The target is a homolog of the co-chaperone HscB from a Myxococcales bacterium: MNCWECGAPVAAMFCEGCEAIQPPDPRLDHFARLGVEHRFEQDPDALAAAHRTLQRKVHPDRFASAGDRPRRFSMAQATALNDAIRVLRDPLRRAEYMLHLRGRDVGAEGEGRVQLSPAFLMEIIELREAVDELNGPDAHTERGRMAREVAARFEGMLAELGRRLDAGDDDLDAMAQLAAQLRYLRRVIDELQVDDGPGDWT

The starting design is an antibody Fv, numbered sequentially along each chain: VH: QVQLVQSGAEVKKPGASVKVSCKASGYTFTKDDITWVRQAPGQGLEWMGWIYPKDGDTNYAQRLQGRVTMTTDTSTSTAYMELRSLRSDDTAVYYCARAVSYFGLPGFWYFDPWGQGTLVTVSS VL: DIQMTQSPSSLSASVGDRVTITCRASQSIYKILNWYQQKPGKAPKLLISAAKNLASGVPSRFSGSGSGTDFTLTISSLQPDDFATYYCQQSFLETTTFGQGTKLEIK

The predicted pose of the binder on its target:
Amino acid sequence: MNCWECGAPVAAMFCEGCEAIQPPDPRLDHFARLGVEHRFEQDPDALAAAHRTLQRKVHPDRFASAGDRPRRFSMAQATALNDAIRVLRDPLRRAEYMLHLRGRDVGAEGEGRVQLSPAFLMEIIELREAVDELNGPDAHTERGRMAREVAARFEGMLAELGRRLDAGDDDLDAMAQLAAQLRYLRRVIDELQVDDGPGDWT
Amino acid sequence: QVQLVQSGAEVKKPGASVKVSCKASGYTFTKDDITWVRQAPGQGLEWMGWIYPKDGDTNYAQRLQGRVTMTTDTSTSTAYMELRSLRSDDTAVYYCARAVSYFGLPGFWYFDPWGQGTLVTVSS
Amino acid sequence: DIQMTQSPSSLSASVGDRVTITCRASQSIYKILNWYQQKPGKAPKLLISAAKNLASGVPSRFSGSGSGTDFTLTISSLQPDDFATYYCQQSFLETTTFGQGTKLEIK
């Protein structure tokens, strides 16, 4: 890419020669945009610090009195940095993004959507039924126990997905299945934490 | 009282698009999925897909993949279904319904209530 | 991917008759099967969830049974209000499939 102001080669948010702010490079992924390593294992504080440091450089307030291009590019750069941290700070979104970069989409676009196995779904049904059988009168306490058990399973599966991603495992279908199961478990946890009245079976 | 109220009937030409709305009331809109089902004249029920309003996750019937888009506006508690590249065999009544989880588990649903339906007619 | 086959596709019966409608899944769906009633020009109405649970306001003459692949809807004594089309529906695999419907007509 060449600087829009002086024509020199540029590979950063600012031209090294004339210091003009550049538009976001569409070839950068979120890891490259934040200047962090391309891996699942990330320090949340380091991610936040990287984002803050870069945001201070491109904040639109610094370009309020500049011409039209610097103002537009400042806003675009700030937006691109915010999109990057939104994806990378959530470990599950980070994992899905890493699979996406390797050509395996897990998400809601429909085409290529990973379907959950009957065996996995039966395990979740059986867990729910076992919780119901143990203690009918203490439904709130038992929902708390199920939520914690599902959360522990979620954390274990997420750690396994992360290890496989960082090891360069090439079984993309197995990792996509883990990611789909993690998305489902997150919905289960969310629904167990909502207390807006009696359940359908009580 | 839970209600789903749909937009009015539409007449379209082949190749056009249609966007049907479904306004929900009487429950927490982000708690339950919205499903869409259509019924051609004299035919049975055909599931089209679902949307989860809390995060926008969708799942579309394979036959409609690439032609359908489902969205929500949580500020108005309204779901939308857009069908593109309309053909004459897309003529149907289009229903929205609340997908209610049994067992308290996402993905295990019955549909209650249903909207009143929206007739979409596709003709030359 | 799960196919639902209803039987019969149509049926003539008299008020007071006992009526049985069956639904078969192409693979086990546990008990994740629902029944709906639809009258001409109206939206479907939930009758039964999870194979056997009667929906609120549905008369006790309606009952459901089955699990796995084979399910039945029974009307113990047919009433004039029961002449309609009936659908089974599964949603075991995050998708849903309806049976083709059973039209119940006055004899």

The site combines a helical face, running from Pro118 to Glu129 and from Arg183 to Glu191, with loops around Arg113 and Asp196. Antibody residues are labelled heavy or light; unlabelled residues are the target's. All complexes are computer models, so every binding outcome is a prediction rather than a measurement.

The first design is heavy Asp57Tyr, replacing a CDR-H2 carboxylate that forms salt bridges with Arg113 and Arg183. It performs on a par with the start in silico, and the start remains the incumbent. The tyrosine lies against Arg183 and hydrogen-bonds to Glu96, perhaps offsetting the lost charge pairs.

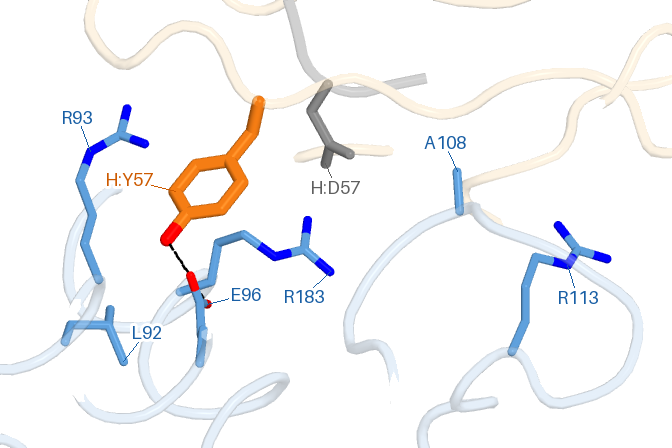
Heavy Asp57Tyr near Glu96, Arg113 and Arg183, with the old side chain gray, the new one orange and target residues blue. Here and below, any dashes link polar atoms that lie close in one sampled model; the description keeps to bonds found in a majority of the models.

Heavy Pro106Gln changes a CDR-H3 residue that nestles among Tyr184, Arg187, Val188 and Glu191, with a backbone hydrogen bond to Tyr184. The design underperforms badly in silico. No reliable pose emerges; proline's compact ring probably both fits this spot and braces the loop.

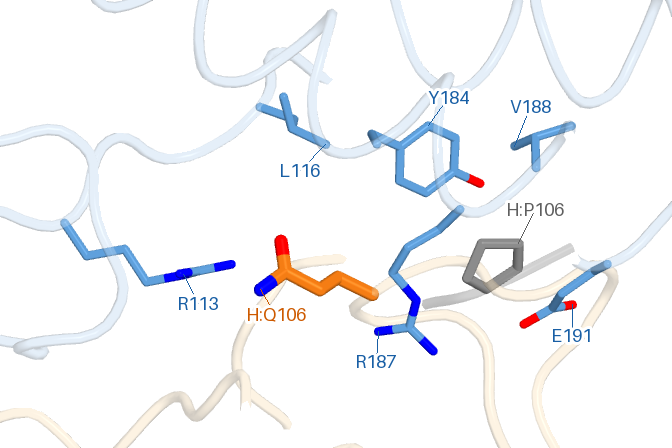
Heavy Pro106Gln, overlaid on the earlier pose, with Tyr184, Arg187, Val188 and Glu191.

Next comes heavy Trp50Ala + Ser101Arg + Pro106Phe with light Glu94Leu. The old residues respectively rest on Arg113, graze Glu191, sit against Tyr184 and its neighbours, and touch Leu116. In silico, the combination underperforms. Its placement is uncertain, and no single change can be blamed.

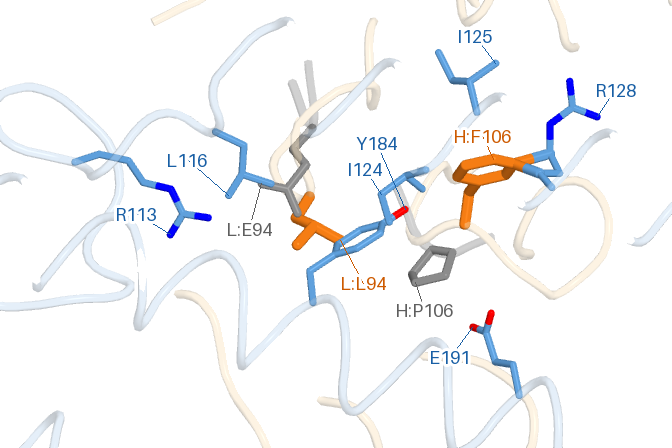
Heavy Pro106Phe and light Glu94Leu with Arg113, Leu116, Tyr184 and Glu191.

Heavy Tyr52Asn removes a CDR-H2 ring that lies against Arg187. It underperforms by a wide margin in silico. The model finds no dependable pose, plausibly because a short amide cannot offer arginine the same broad surface.

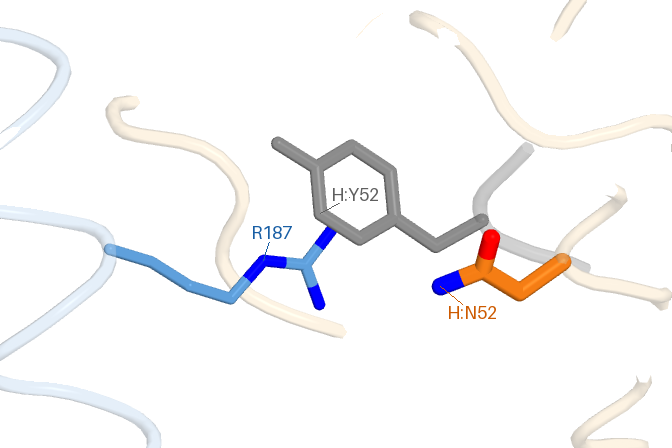
Heavy Tyr52Asn beside Arg187.

Heavy Gly104Lys adds a long, cationic side chain where CDR-H3 only brushes Glu191. This design strongly outperforms in silico and becomes the incumbent. The lysine merely grazes Arg128, while heavy Gln65 picks up Gly112, contacts too modest to explain the gain.

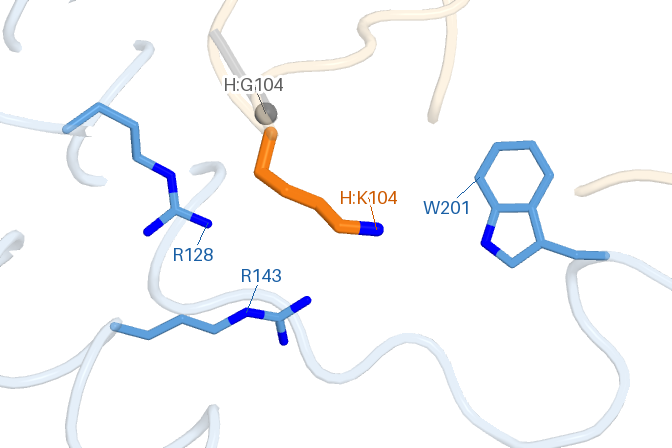
Heavy Gly104Lys with Arg128, Arg143 and Trp201.

Heavy Phe103Gly strips the neighbouring ring, which covers Ile125 while its backbone hydrogen-bonds to Arg128. The result is severe underperformance in silico. No pose is well supported, suggesting that this incumbent relies on the ring's packing or on a stiffer backbone.

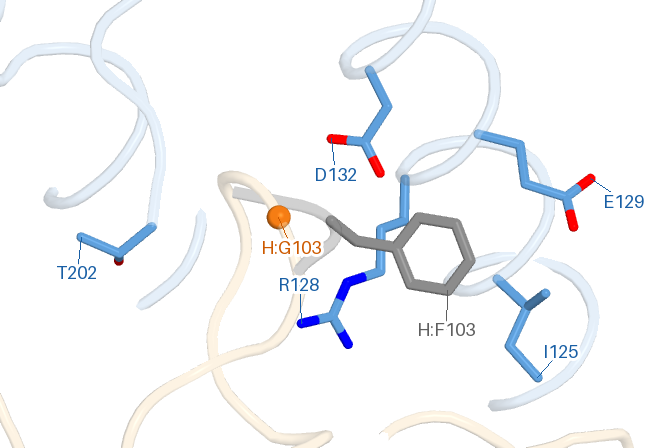
Heavy Phe103Gly with Ile125, Arg128 and Glu129.

Heavy Tyr52Gln puts a longer amide in place of the ring on Arg187. It underperforms heavily in silico. Glutamine hardly reaches the arginine, which gains heavy Asp57 as a partner but loses heavy Asp33, and the salt bridge from heavy Lys31 to Asp196 goes too. The ring may organize these surrounding charge pairs.

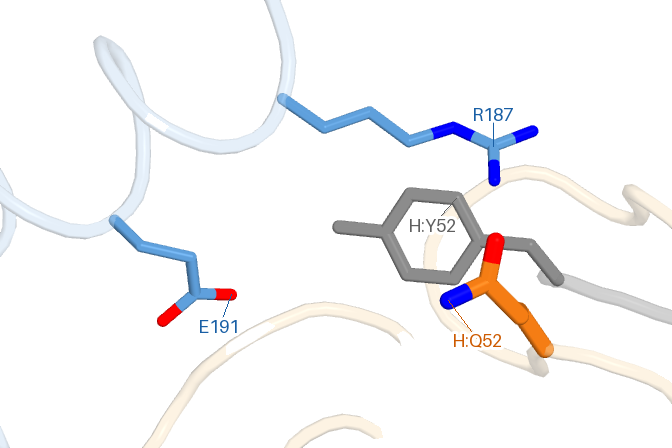
Heavy Tyr52Gln with Arg187 and Glu191.

Another design combines heavy Lys104Gly + Leu105Ile with light Lys31Arg + Glu94Gln. Heavy Lys104 skims Arg128, and heavy Leu105 contacts Ile124, Arg128 and Val188. Light Lys31 grazes Glu129, while light Glu94 pairs with Arg113 and both touches and hydrogen-bonds to Leu116. In silico, the set greatly underperforms. It has no trustworthy pose, and undoing the helpful lysine is one plausible contributor.

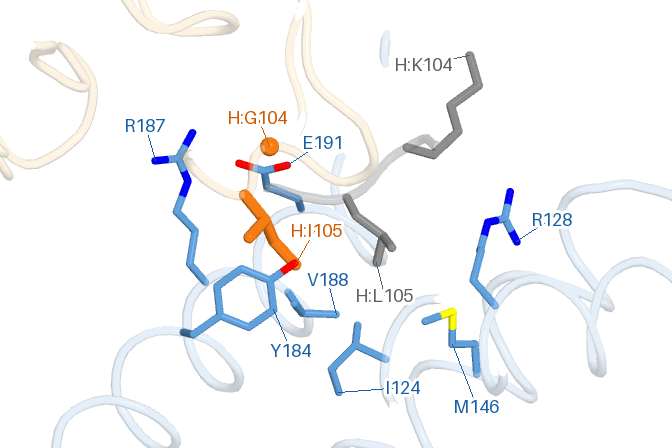
Heavy Lys104Gly + Leu105Ile, overlaid on the earlier pose, with Ile124, Arg128 and Val188.

Heavy Asp57Trp trades the salt bridges to Arg113 and Arg183 for an indole. This underperforms sharply in silico. The tryptophan contacts Leu92, Arg93, Arg183 and Arg186, but the antibody shifts and heavy Gly104's neighbour, heavy Phe103, loses its hydrogen bond to Arg128. Since tyrosine is tolerated in the starting design, bulk may matter more than lost charge.

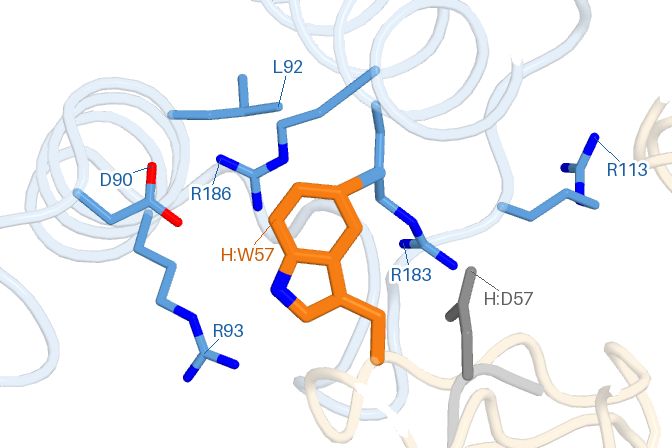
Heavy Asp57Trp with Leu92, Arg93, Arg113, Arg183 and Arg186.

Light Ile32Leu moves the branch point of a CDR-L1 side chain resting on Ile125. The design outperforms in silico and takes over as the incumbent. Leucine touches Ile125 only faintly, light Thr95 gains Gln115, and heavy Leu105 leaves Ile124. A subtle reseating is possible, but the contacts give no clear reason.

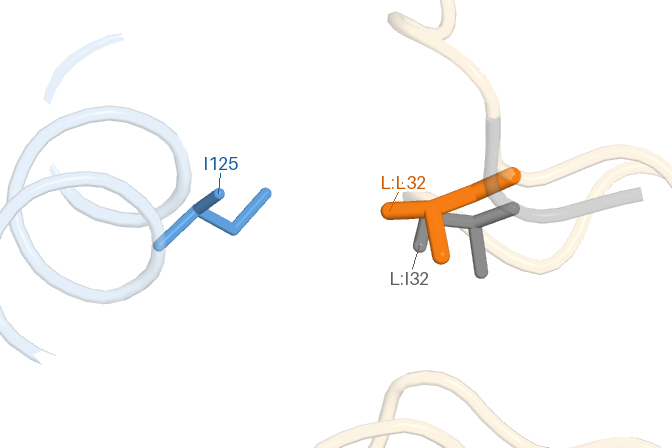
Light Ile32Leu beside Ile125.

Heavy Tyr52Leu + Leu105Gly is joined by light Tyr30Gly + Leu32Val. Heavy Tyr52 now engages Arg187 and Glu191, and heavy Leu105 meets Arg128, Met146 and Val188. Light Tyr30 covers Ile125 and hydrogen-bonds to Glu129, while light Leu32 skims Ile125. Together they underperform drastically in silico. No convincing pose remains, probably because so much packing surface disappears at once.

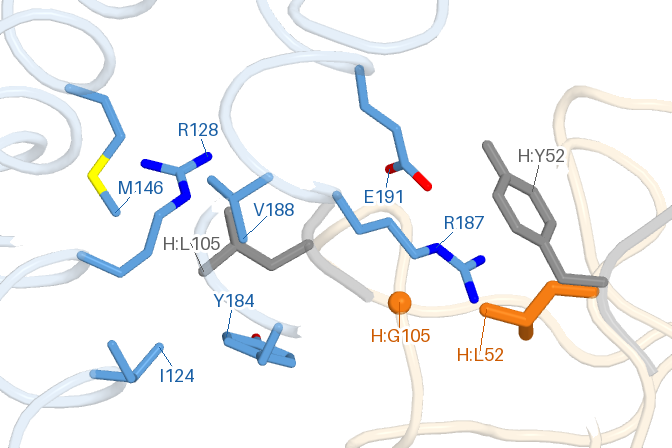
Heavy Tyr52Leu + Leu105Gly, overlaid on the earlier pose, with Arg128, Met146, Arg187 and Val188.

Light Glu94Gln neutralizes a CDR-L3 residue lying against Leu116. In silico it underperforms the incumbent. Glutamine keeps that contact, but hydrogen bonds from heavy Tyr52 to Glu191 and from heavy Lys104 to the Thr202 backbone vanish, so the cost may arise at a distance.

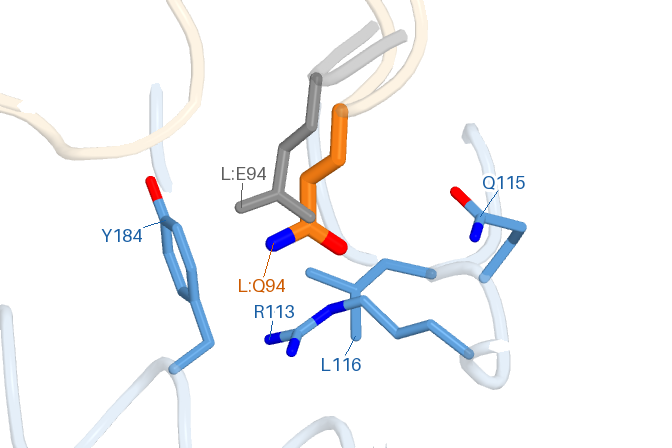
Light Glu94Gln with Arg113, Gln115 and Leu116.

Heavy Phe103Gly returns on the current incumbent, where the ring spans Ile125, Arg128 and Glu129 and the backbone bonds to Arg128. The design greatly underperforms in silico. Glycine only brushes Arg128 and Asp132, and the backbone bond passes to heavy Tyr102, suggesting that the loop slips.

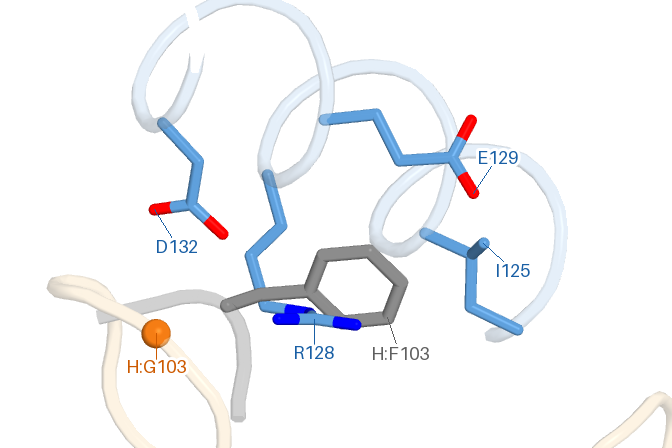
Heavy Phe103Gly with Ile125, Arg128, Glu129 and Asp132.

Heavy Asp32His + Phe103Gly comes next, with light Gln27Arg + Glu94Gln. Heavy Asp32 has no persistent target contact, heavy Phe103 spans Ile125 to Glu129, light Gln27 grazes Pro118, and light Glu94 touches Leu116. This combination outperforms in silico, and all four changes enter the incumbent.

Heavy Gly103 keeps the backbone bond to Arg128, light Arg27 settles on Pro118, light Gln94 stays on Leu116, and heavy His32 still has no steady partner. Heavy Lys104 gains a salt bridge to Asp196, heavy Leu105 regains Ile124, and light Leu32 closes on Ile125. Two of these changes are harmful alone, so their effects appear to depend on one another, and none earns sole credit.

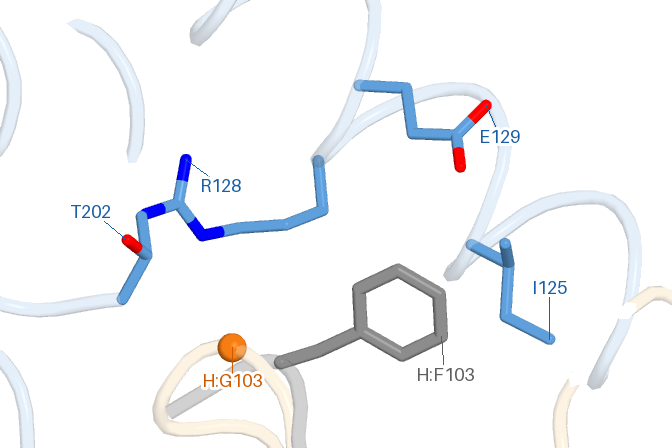
Heavy Phe103Gly with Ile125, Arg128, Glu129 and Thr202.

Heavy Tyr52Asn + Lys104Leu is paired with light Arg27Gln + Ile29Val. Heavy Tyr52 holds Arg187 and Glu191, heavy Lys104 engages Asp196 and Trp201, light Arg27 touches Pro118, and light Ile29 has no lasting target contact. The design underperforms severely in silico. Its pose is unresolved; the asparagine, already damaging alone, is a suspect, as is the lost salt bridge.

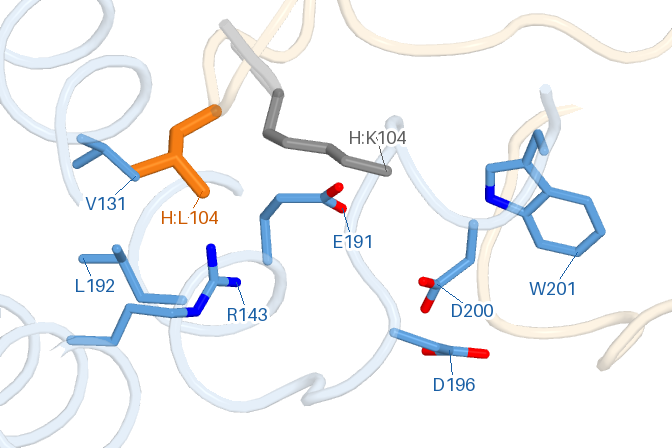
Heavy Lys104Leu with Asp196, Asp200 and Trp201.

Heavy Tyr52Arg replaces the ring that lies on Arg187 and hydrogen-bonds to Glu191. Underperformance in silico is large. No credible pose forms. Charge repulsion from Arg187 may contribute, but neutral amides also fare badly, pointing to loss of the ring as the shared cause.

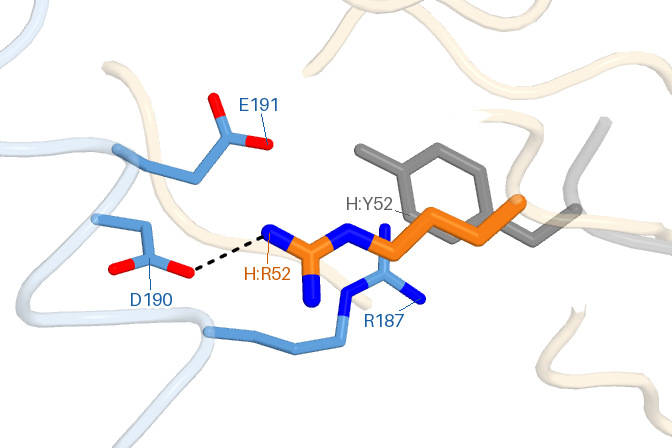
Heavy Tyr52Arg with Arg187, Asp190 and Glu191.

Light Gln94Glu restores the original charge at the residue touching Leu116. In silico, it underperforms substantially. That contact survives, but the antibody shifts, losing hydrogen bonds from heavy Tyr52 to Glu191, heavy Asn59 to Gln115 and heavy Gly103 to Arg128. The preference here thus reverses with the background, perhaps through an effect on the overall pose.

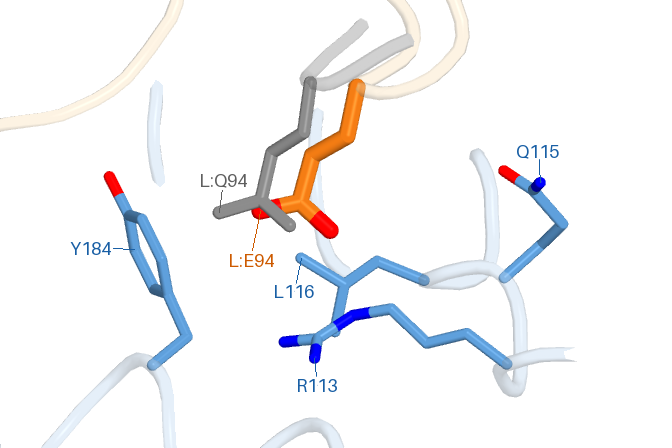
Light Gln94Glu with Arg113, Gln115 and Leu116.

The best design carries heavy Asp32His + Phe103Gly + Gly104Lys and light Gln27Arg + Ile32Leu + Glu94Gln. It far outperforms the start in silico, with a confidently predicted interface: VH: QVQLVQSGAEVKKPGASVKVSCKASGYTFTKHDITWVRQAPGQGLEWMGWIYPKDGDTNYAQRLQGRVTMTTDTSTSTAYMELRSLRSDDTAVYYCARAVSYGKLPGFWYFDPWGQGTLVTVSS VL: DIQMTQSPSSLSASVGDRVTITCRASRSIYKLLNWYQQKPGKAPKLLISAAKNLASGVPSRFSGSGSGTDFTLTISSLQPDDFATYYCQQSFLQTTTFGQGTKLEIK

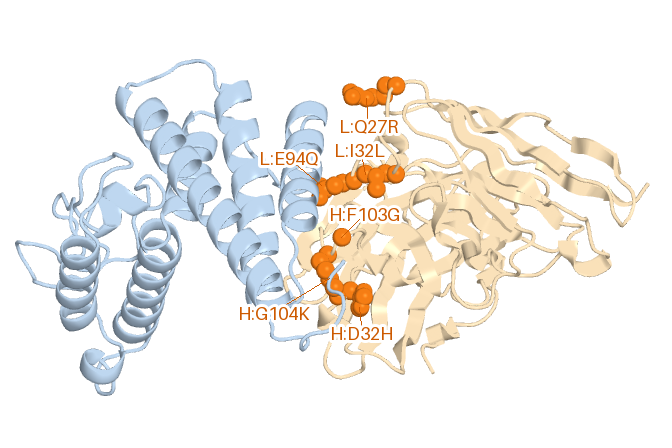
The final complex, with the target pale blue, the antibody pale orange and side chains that differ from the start as orange spheres.

The predictions favor an aromatic tyrosine at heavy 52 against Arg187 and Glu191, a compact proline at heavy 106 beside Tyr184, and a long, cationic lysine at heavy 104, which ultimately reaches Asp196 and Trp201. Leucine is preferred over isoleucine at light 32. Heavy Leu105 and Phe108 and light Tyr30 and Phe92 cover the hydrophobic stretch from Pro118 to Ile125, although none is tested alone. Carboxylates at heavy 33 and 57 meet the target's arginines, with tyrosine tolerated at heavy 57 in the starting background.

The models argue against amides or arginine at heavy 52, glutamine at heavy 106 and tryptophan at heavy 57. They favor heavy Gly103 and light Gln94 only as part of the set that includes heavy His32 and light Arg27, so those changes are best carried together.